# Minibinder mutations at an acyl-CoA N-acyltransferase interface

The target was an acyl-CoA N-acyltransferase from Magnoliopsida.

Target sequence: MATSGAATGSSSPPEGEVPKIVWNERQGRFETEDKKAYLGYVLRQDGKVMDIVHTFVPSSKRGMGLASHLCVAAFNHAESHSLSVIPSCSYVSARDLRVEA

Starting binder sequence: QSLYRFLIDFFQYPEEDQIRIFEEALKRVRKRLSKKSVRFGERAIEKAKRDDNAPMYFYSFFFEYPENADILKKAMKEYAKENNLPLEKLSQ

Modelled complex:
Amino acid sequence: MATSGAATGSSSPPEGEVPKIVWNERQGRFETEDKKAYLGYVLRQDGKVMDIVHTFVPSSKRGMGLASHLCVAAFNHAESHSLSVIPSCSYVSARDLRVEA
Amino acid sequence: QSLYRFLIDFFQYPEEDQIRIFEEALKRVRKRLSKKSVRFGERAIEKAKRDDNAPMYFYSFFFEYPENADILKKAMKEYAKENNLPLEKLSQ
């Protein structure tokens, strides 16, 4: 609820507030300002392909929609720079989802 | 206006709504999708309900199963439009 209740108290982290995401080119990450939550990538094919390798959101930052904000930053970047995103590092996500009984 | 734009719009929803849209769309089209993609989507939903990383689980579907993803994407747009979800961006 991005409410009118921007109360003022200053800097309480209301649910509707969008956390600032910073691009850390040297480390291949999109990250929060305190660097504790991030989305990491590797550039492939002479920098034309963004290979997203993992995300990390610490439990203390859950409930803030950070994974969504990190992904938005990455896809905006890929679109702006005409990068392809390929599924090769989605094997990390697929491996996490792959449960062979 | 590519898969990236669709995903950017989808990720504007709160994660609660992301899960609802994905889950209900998957239910609607599951018989039109491969069994592997349905199982992948169901596991993505389970994990998304448990931790705060829903976008990565849902984004992976669209890159792992691109042909099935087109079917699911259409259903997601229809569901969002029908339900007046907060950011009707998927209807565009």

Every structure and binding outcome here came from computational prediction, not measurement.

## The binder's helix 4 and the adjoining loop

The first trial, F63M in the binder's helix 4, scored above the starting design and became the baseline. Phe63 had rested against target Phe75, Val85 and Pro87, whereas methionine reached only Pro87. Elsewhere, binder Met56 gained Pro87 and binder Gln12 gained target Val72, while some hydrogen bonds to the target backbone disappeared. The flexible side chain may have let its neighbours settle differently, but these mixed changes gave no clear explanation.

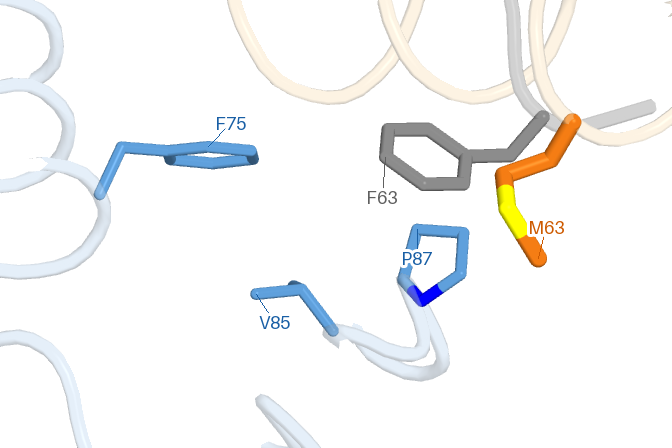
F63M, with the old side chain in gray, the new one in orange, and target Phe75, Val85 and Pro87 in blue. These views use one predicted model apiece and draw its polar contacts as dashes; the text follows the consensus of the predictions, so the two can differ.

Y65F, in the loop after helix 4, scored level with the baseline and was not kept. Tyr65 had made no consistent contact with the target, and phenylalanine only grazed target Leu97. The hydroxyl that distinguishes the two apparently had little role at the interface.

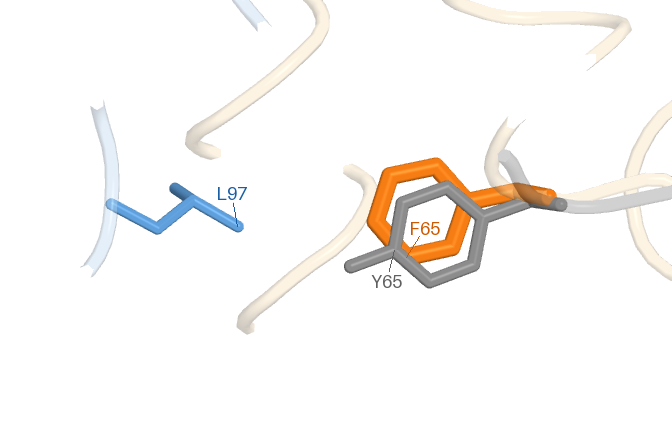
Y65F beside target Leu97.

Back in helix 4, S60A left predicted stability about the same, so serine stayed. Its hydrogen bond to target Ser90 gave way to a faint alanine contact with target Pro87 and Ser90, and binder Phe40 picked up target Arg98. A hydrogen bond may add little when water can satisfy the same groups in the unbound proteins.

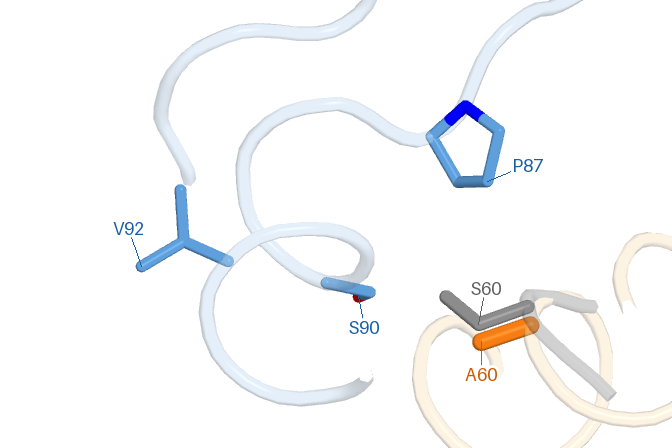
S60A with target Pro87, Ser90 and Val92.

## The target surfaces around Val85 and Leu97

The next trial paired Y4M in helix 1 with Y79F in helix 5 and was predicted to stabilize the complex. Both mutations entered the baseline. Tyr4 had touched target Phe75, Ser84 and Val85 and hydrogen-bonded to the Val85 backbone. Methionine gave up that bond and lay against target Glu79 and Val85, while binder Lys47 gained target Leu97. Binder position 79 had no lasting target contact in either form, but an effect through the binder's own fold remained possible, so neither mutation could take the credit alone.

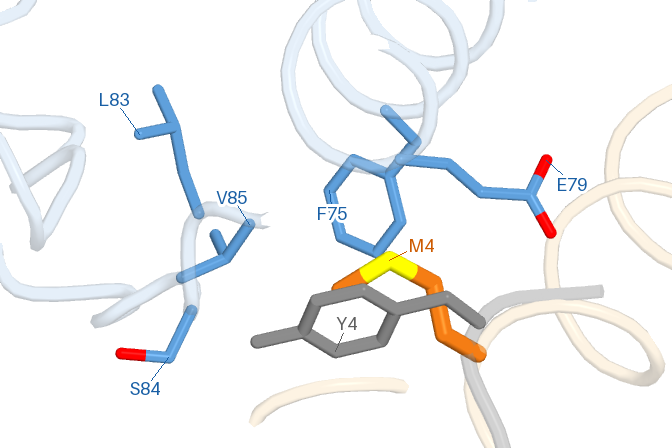
Y4M with target Phe75, Glu79, Leu83, Ser84 and Val85.

R43K, in helix 3, made no appreciable difference to the score and was set aside. Arg43 had leaned on target Leu97 and donated a hydrogen bond to its backbone. The shorter lysine held neither interaction, which suggested that this attachment contributed little.

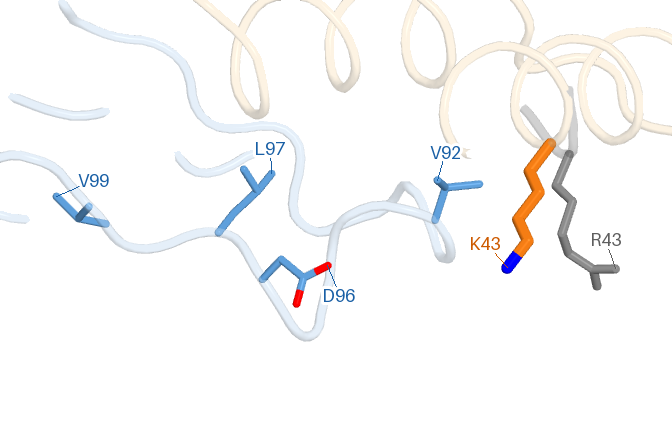
R43K near target Val92, Asp96, Leu97 and Val99.

With Y59I in helix 4, the design scored below the baseline, and tyrosine was retained. Tyr59 had covered target Phe75, Val85 and Pro87 while hydrogen-bonding to the Val85 backbone. Isoleucine kept Phe75 and Pro87 but lost Val85, and binder Met56 lost its hold on target Pro87 and Ser90. New contacts from helices 1 and 2 did not compensate. The site probably suited tyrosine because its ring could span a nonpolar patch and deliver a hydroxyl to the backbone beyond.

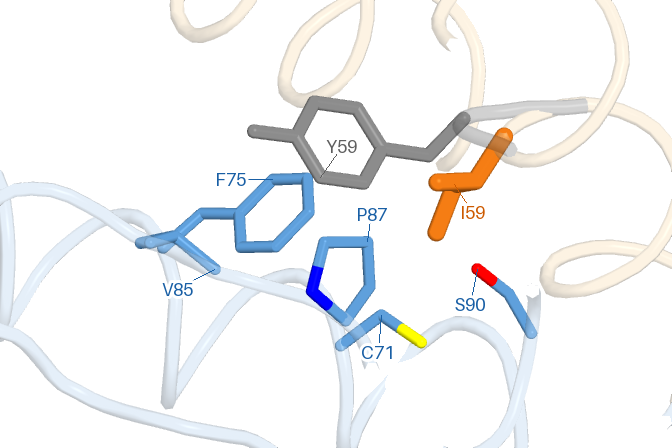
Y59I among target Cys71, Phe75, Val85, Pro87 and Ser90.

M63Y, another change at binder position 63, scored above the baseline and was carried forward. Where methionine had met only target Pro87, tyrosine also lay against Ile86. Binder Met4 and Gln12 gained target Phe75 and Val72, respectively, and binder Arg39 formed a salt bridge with target Glu100, although some packing on target Leu97 was lost. Aromatic character alone could not explain the gain, since methionine had outscored phenylalanine. Tyrosine's polar tip may have favored a different ring placement, toward Ile86.

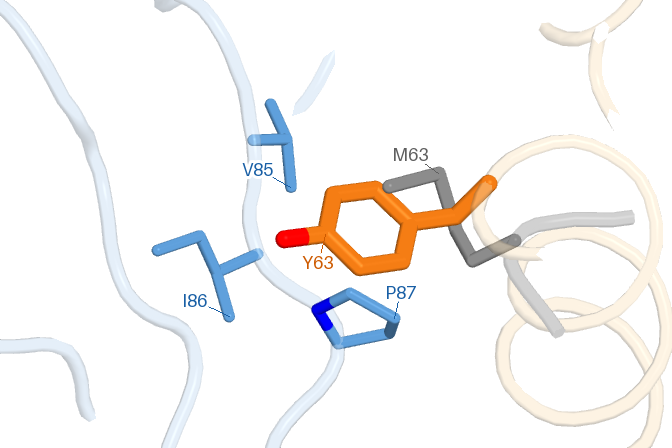
M63Y against target Val85, Ile86 and Pro87.

## The target helix from Ser68 to Phe75

Q18A, in the binder's helix 2, was predicted to destabilize the complex and was dropped. Gln18 had hydrogen-bonded to target Ser68, which alanine's methyl group could not do. The binder's Gln12 also let go of target Val72, and its Arg39 lost the bridge to target Glu100. The missing polar link to Ser68 was the most direct candidate for the decline.

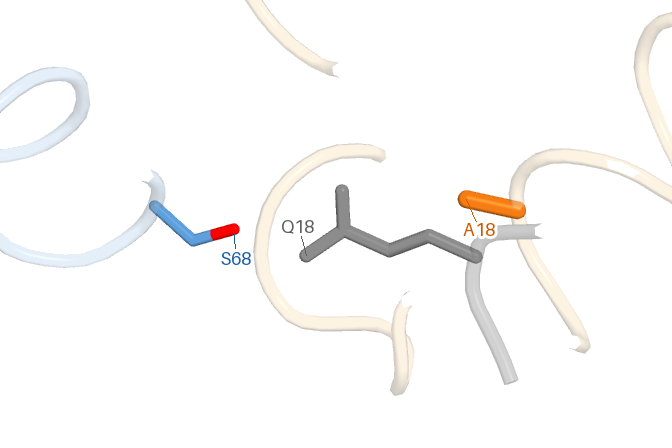
Q18A opposite target Ser68.

Together, K36E in helix 3 and P55F in helix 4 scored far below the baseline, and neither was adopted. Lys36 had touched target Glu100, while the like-charged glutamate made no stable contact. Pro55 had sat against target Ser68 and Cys71, and phenylalanine extended that footprint to target Leu39 and Ala67. Broader contact therefore did not guarantee a better fit. Crowding by the ring, charge repulsion or both could have been responsible.

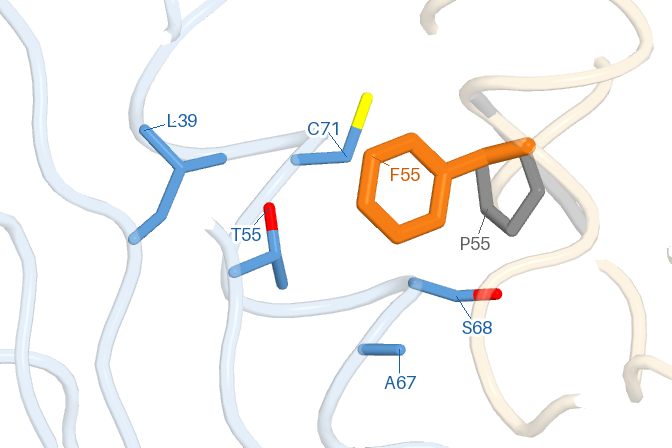
P55F with target Leu39, Thr55, Ala67, Ser68 and Cys71.

The helix 1 mutation Q12K was neutral in the prediction, leaving the baseline as it was. Lysine lay on target Val72 as glutamine had, plausibly because both offer a nonpolar stretch of methylene groups. The bridge from binder Arg39 to target Glu100 vanished here without an evident penalty.

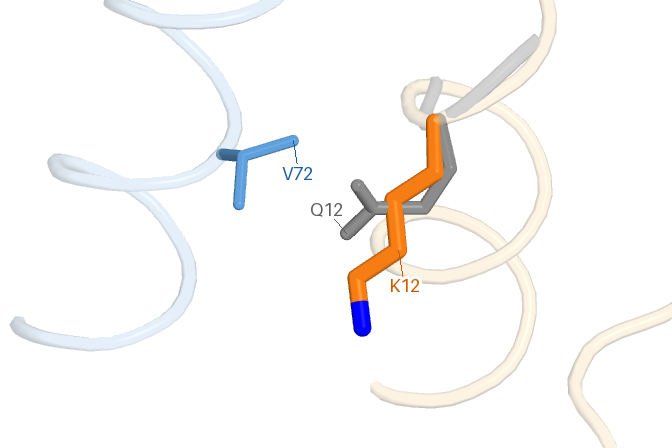
Q12K next to target Val72.

Combining K36V with P55F was predicted to destabilize the complex severely, and the pair was discarded. Valine lost the contact with target Glu100. Phe55 this time met target Cys71 and Phe75, leaving Ser68, while binder Met56 lost Phe75. Since valine is uncharged, repulsion could not account for both large drops. Suspicion fell on replacing a compact, rigid proline with a bulky ring, although both trials had also removed Lys36.

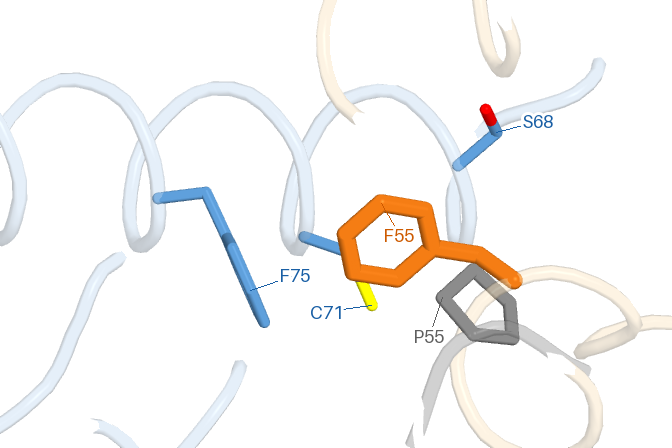
P55F with target Ser68, Cys71 and Phe75.

## The binder's helix 3 and the target's C-terminal segment

F40L scored on a par with the baseline and was not taken up. Phe40 had spanned target Val92 and Leu97, while leucine kept only Val92. A smaller hydrophobic side chain seemed sufficient on this part of helix 3.

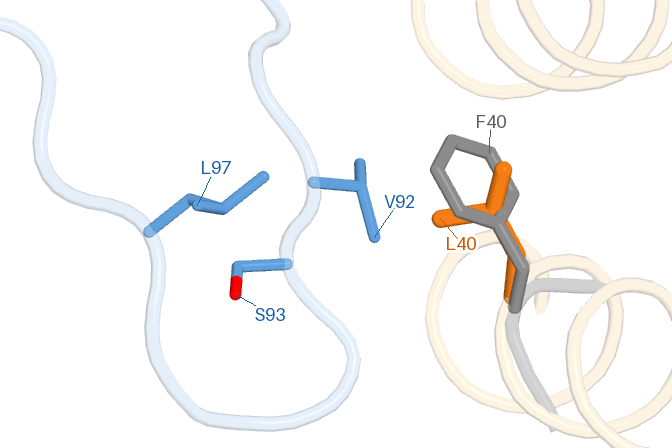
F40L near target Val92, Ser93 and Leu97.

Predicted stability also held steady with R39L, so the baseline stood. Leucine gave up arginine's packing and salt bridge with target Glu100. Binder Phe40 and Arg43 gained target Arg98 and Leu97, respectively, which might have offset the loss.

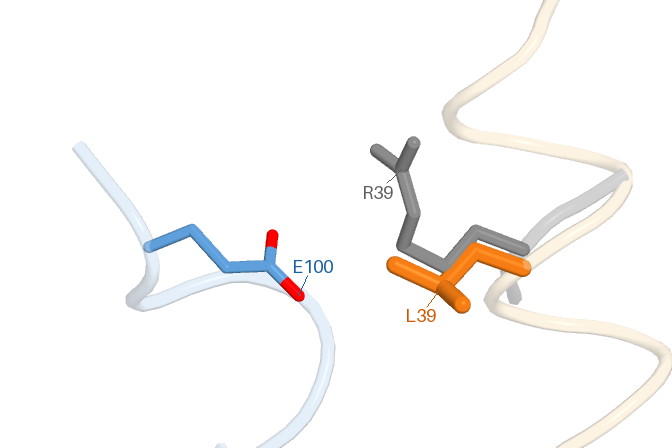
R39L facing target Glu100.

R39H, at the same position, likewise matched the baseline and was not kept. Histidine found no regular partner on the target, and the helix 3 contacts gained with leucine did not appear. The simpler reading of both trials was that the Glu100 bridge was dispensable, as solvent-exposed ion pairs often are.

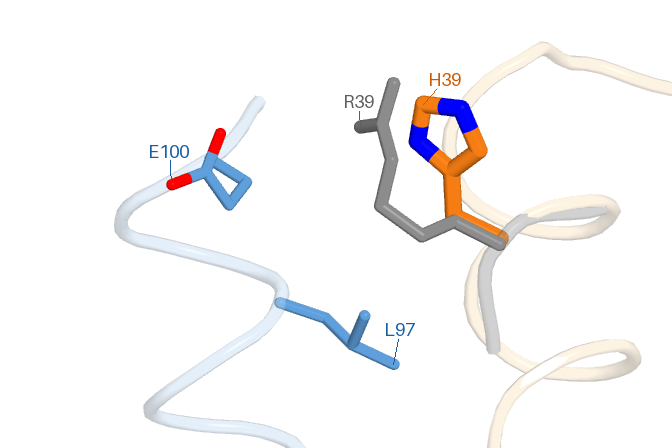
R39H with target Leu97 and Glu100.

On its own, K36I left the score essentially unchanged, and lysine remained. Isoleucine lost target Glu100 and only brushed target Leu97. That Lys36 could be replaced strengthened the case against P55F in the earlier pairs, though P55F was never tested alone.

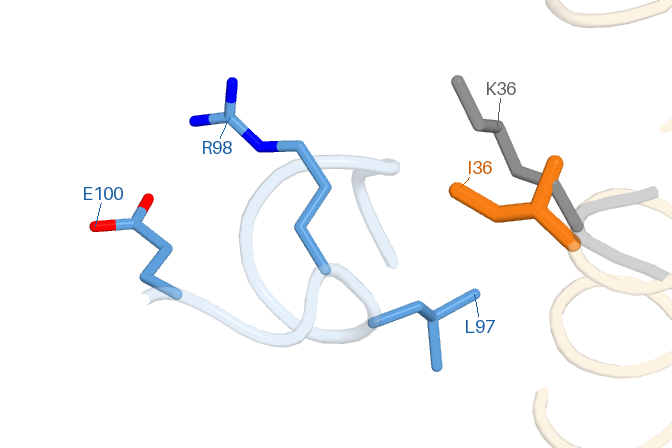
K36I beside target Leu97, Arg98 and Glu100.

Further along helix 3, K47V scored neither above nor below the baseline to any real extent and was passed over. Lysine had skimmed target Tyr91 and Val92, whereas valine settled against target Ala94. The binder shifted on the target, bringing its Tyr57 and Glu64 onto target Ser93 and Tyr91 and taking its Arg43 off Val92. The two arrangements appeared to be roughly an even trade.

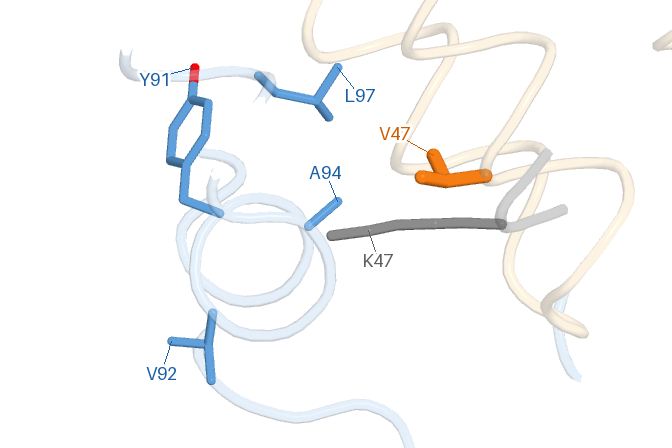
K47V among target Tyr91, Val92, Ala94 and Leu97.

## The binder's helices 1 and 4

Q12A in helix 1 had no clear effect on predicted stability, and glutamine stayed. Alanine only just reached target Val72, and binder Phe11 lost target Cys71. With lysine also tolerated, close packing from position 12 onto Val72 looked optional.

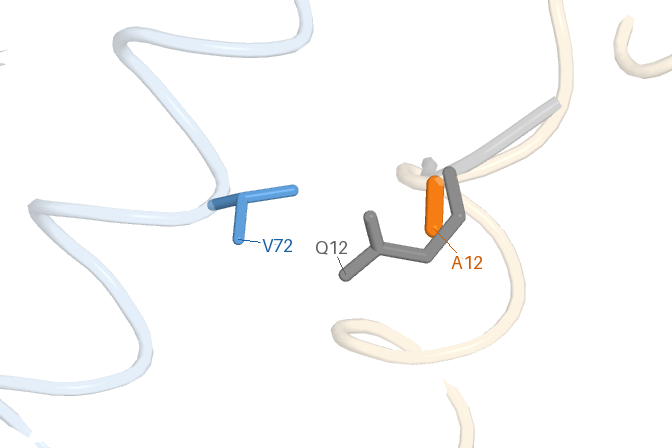
Q12A beside target Val72.

A trial joining R5K in helix 1 with M56Q in helix 4 scored below the baseline and was rejected. Arg5 had made a hydrogen bond to target Asn76 and a salt bridge to target Glu79, while lysine merely touched Glu79. Met56 had nestled among target Ile52, Cys71, Phe75, Pro87 and Cys89. Glutamine kept the backbone hydrogen bond to target Ser90 but exchanged that packing for a hydrogen bond to target Thr55. Binder Gln18 also lost its bond to target Ser68. A polar amide probably suited the nonpolar pocket poorly, but its effect could not be separated from that of R5K.

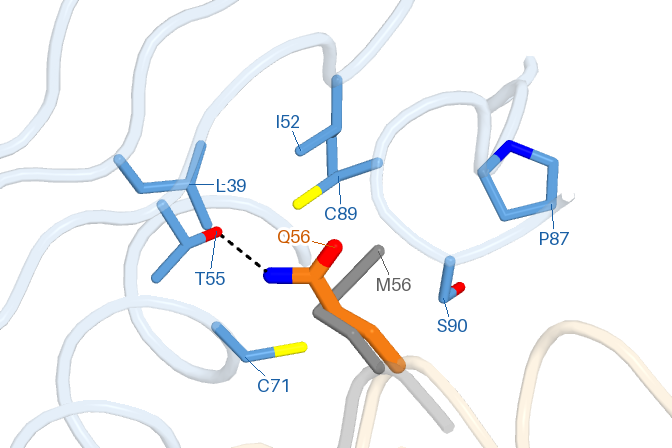
M56Q with target Ile52, Thr55, Cys71, Pro87, Cys89 and Ser90.

## The whole interface

The best design was the baseline established by M63Y. It differed from the start by Y4M, F63Y and Y79F, and scored far above it.

Final binder sequence: QSLMRFLIDFFQYPEEDQIRIFEEALKRVRKRLSKKSVRFGERAIEKAKRDDNAPMYFYSFFYEYPENADILKKAMKEFAKENNLPLEKLSQ

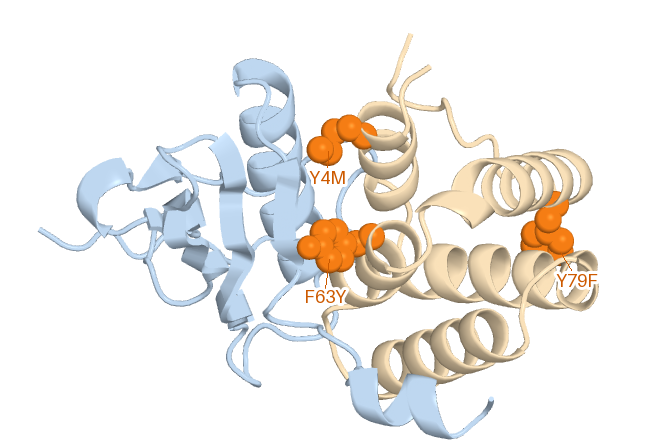
The final complex, with the target in pale blue, the binder in pale orange, and the side chains changed from the start as orange spheres.

The predictions favored a binder whose helix 4 covered the nonpolar target surface around Cys71, Phe75 and Val85 to Pro87. On the binder, the clearest preferences were for tyrosine at 59, combining packing with a hydrogen bond to the target backbone, and tyrosine at 63, reaching target Ile86. Paired mutations suggested, less firmly, a compact proline at 55 and a flexible, hydrophobic methionine at 56.

Around that core, the predictions favored a hydrogen-bonding side chain at binder position 18 for target Ser68. Binder Met4, Ile8 and Phe11 supplied nonpolar cover for target Phe75, and binder Arg5 engaged target Asn76 and Glu79, though none of these was tested singly.

The changes to avoid were shortening Tyr59 or Gln18 and, probably, adding bulk at 55 or polarity at 56. Single substitutions at binder positions 12, 60 and 65 and along helix 3 left predicted binding about the same, even when they removed a hydrogen bond or salt bridge.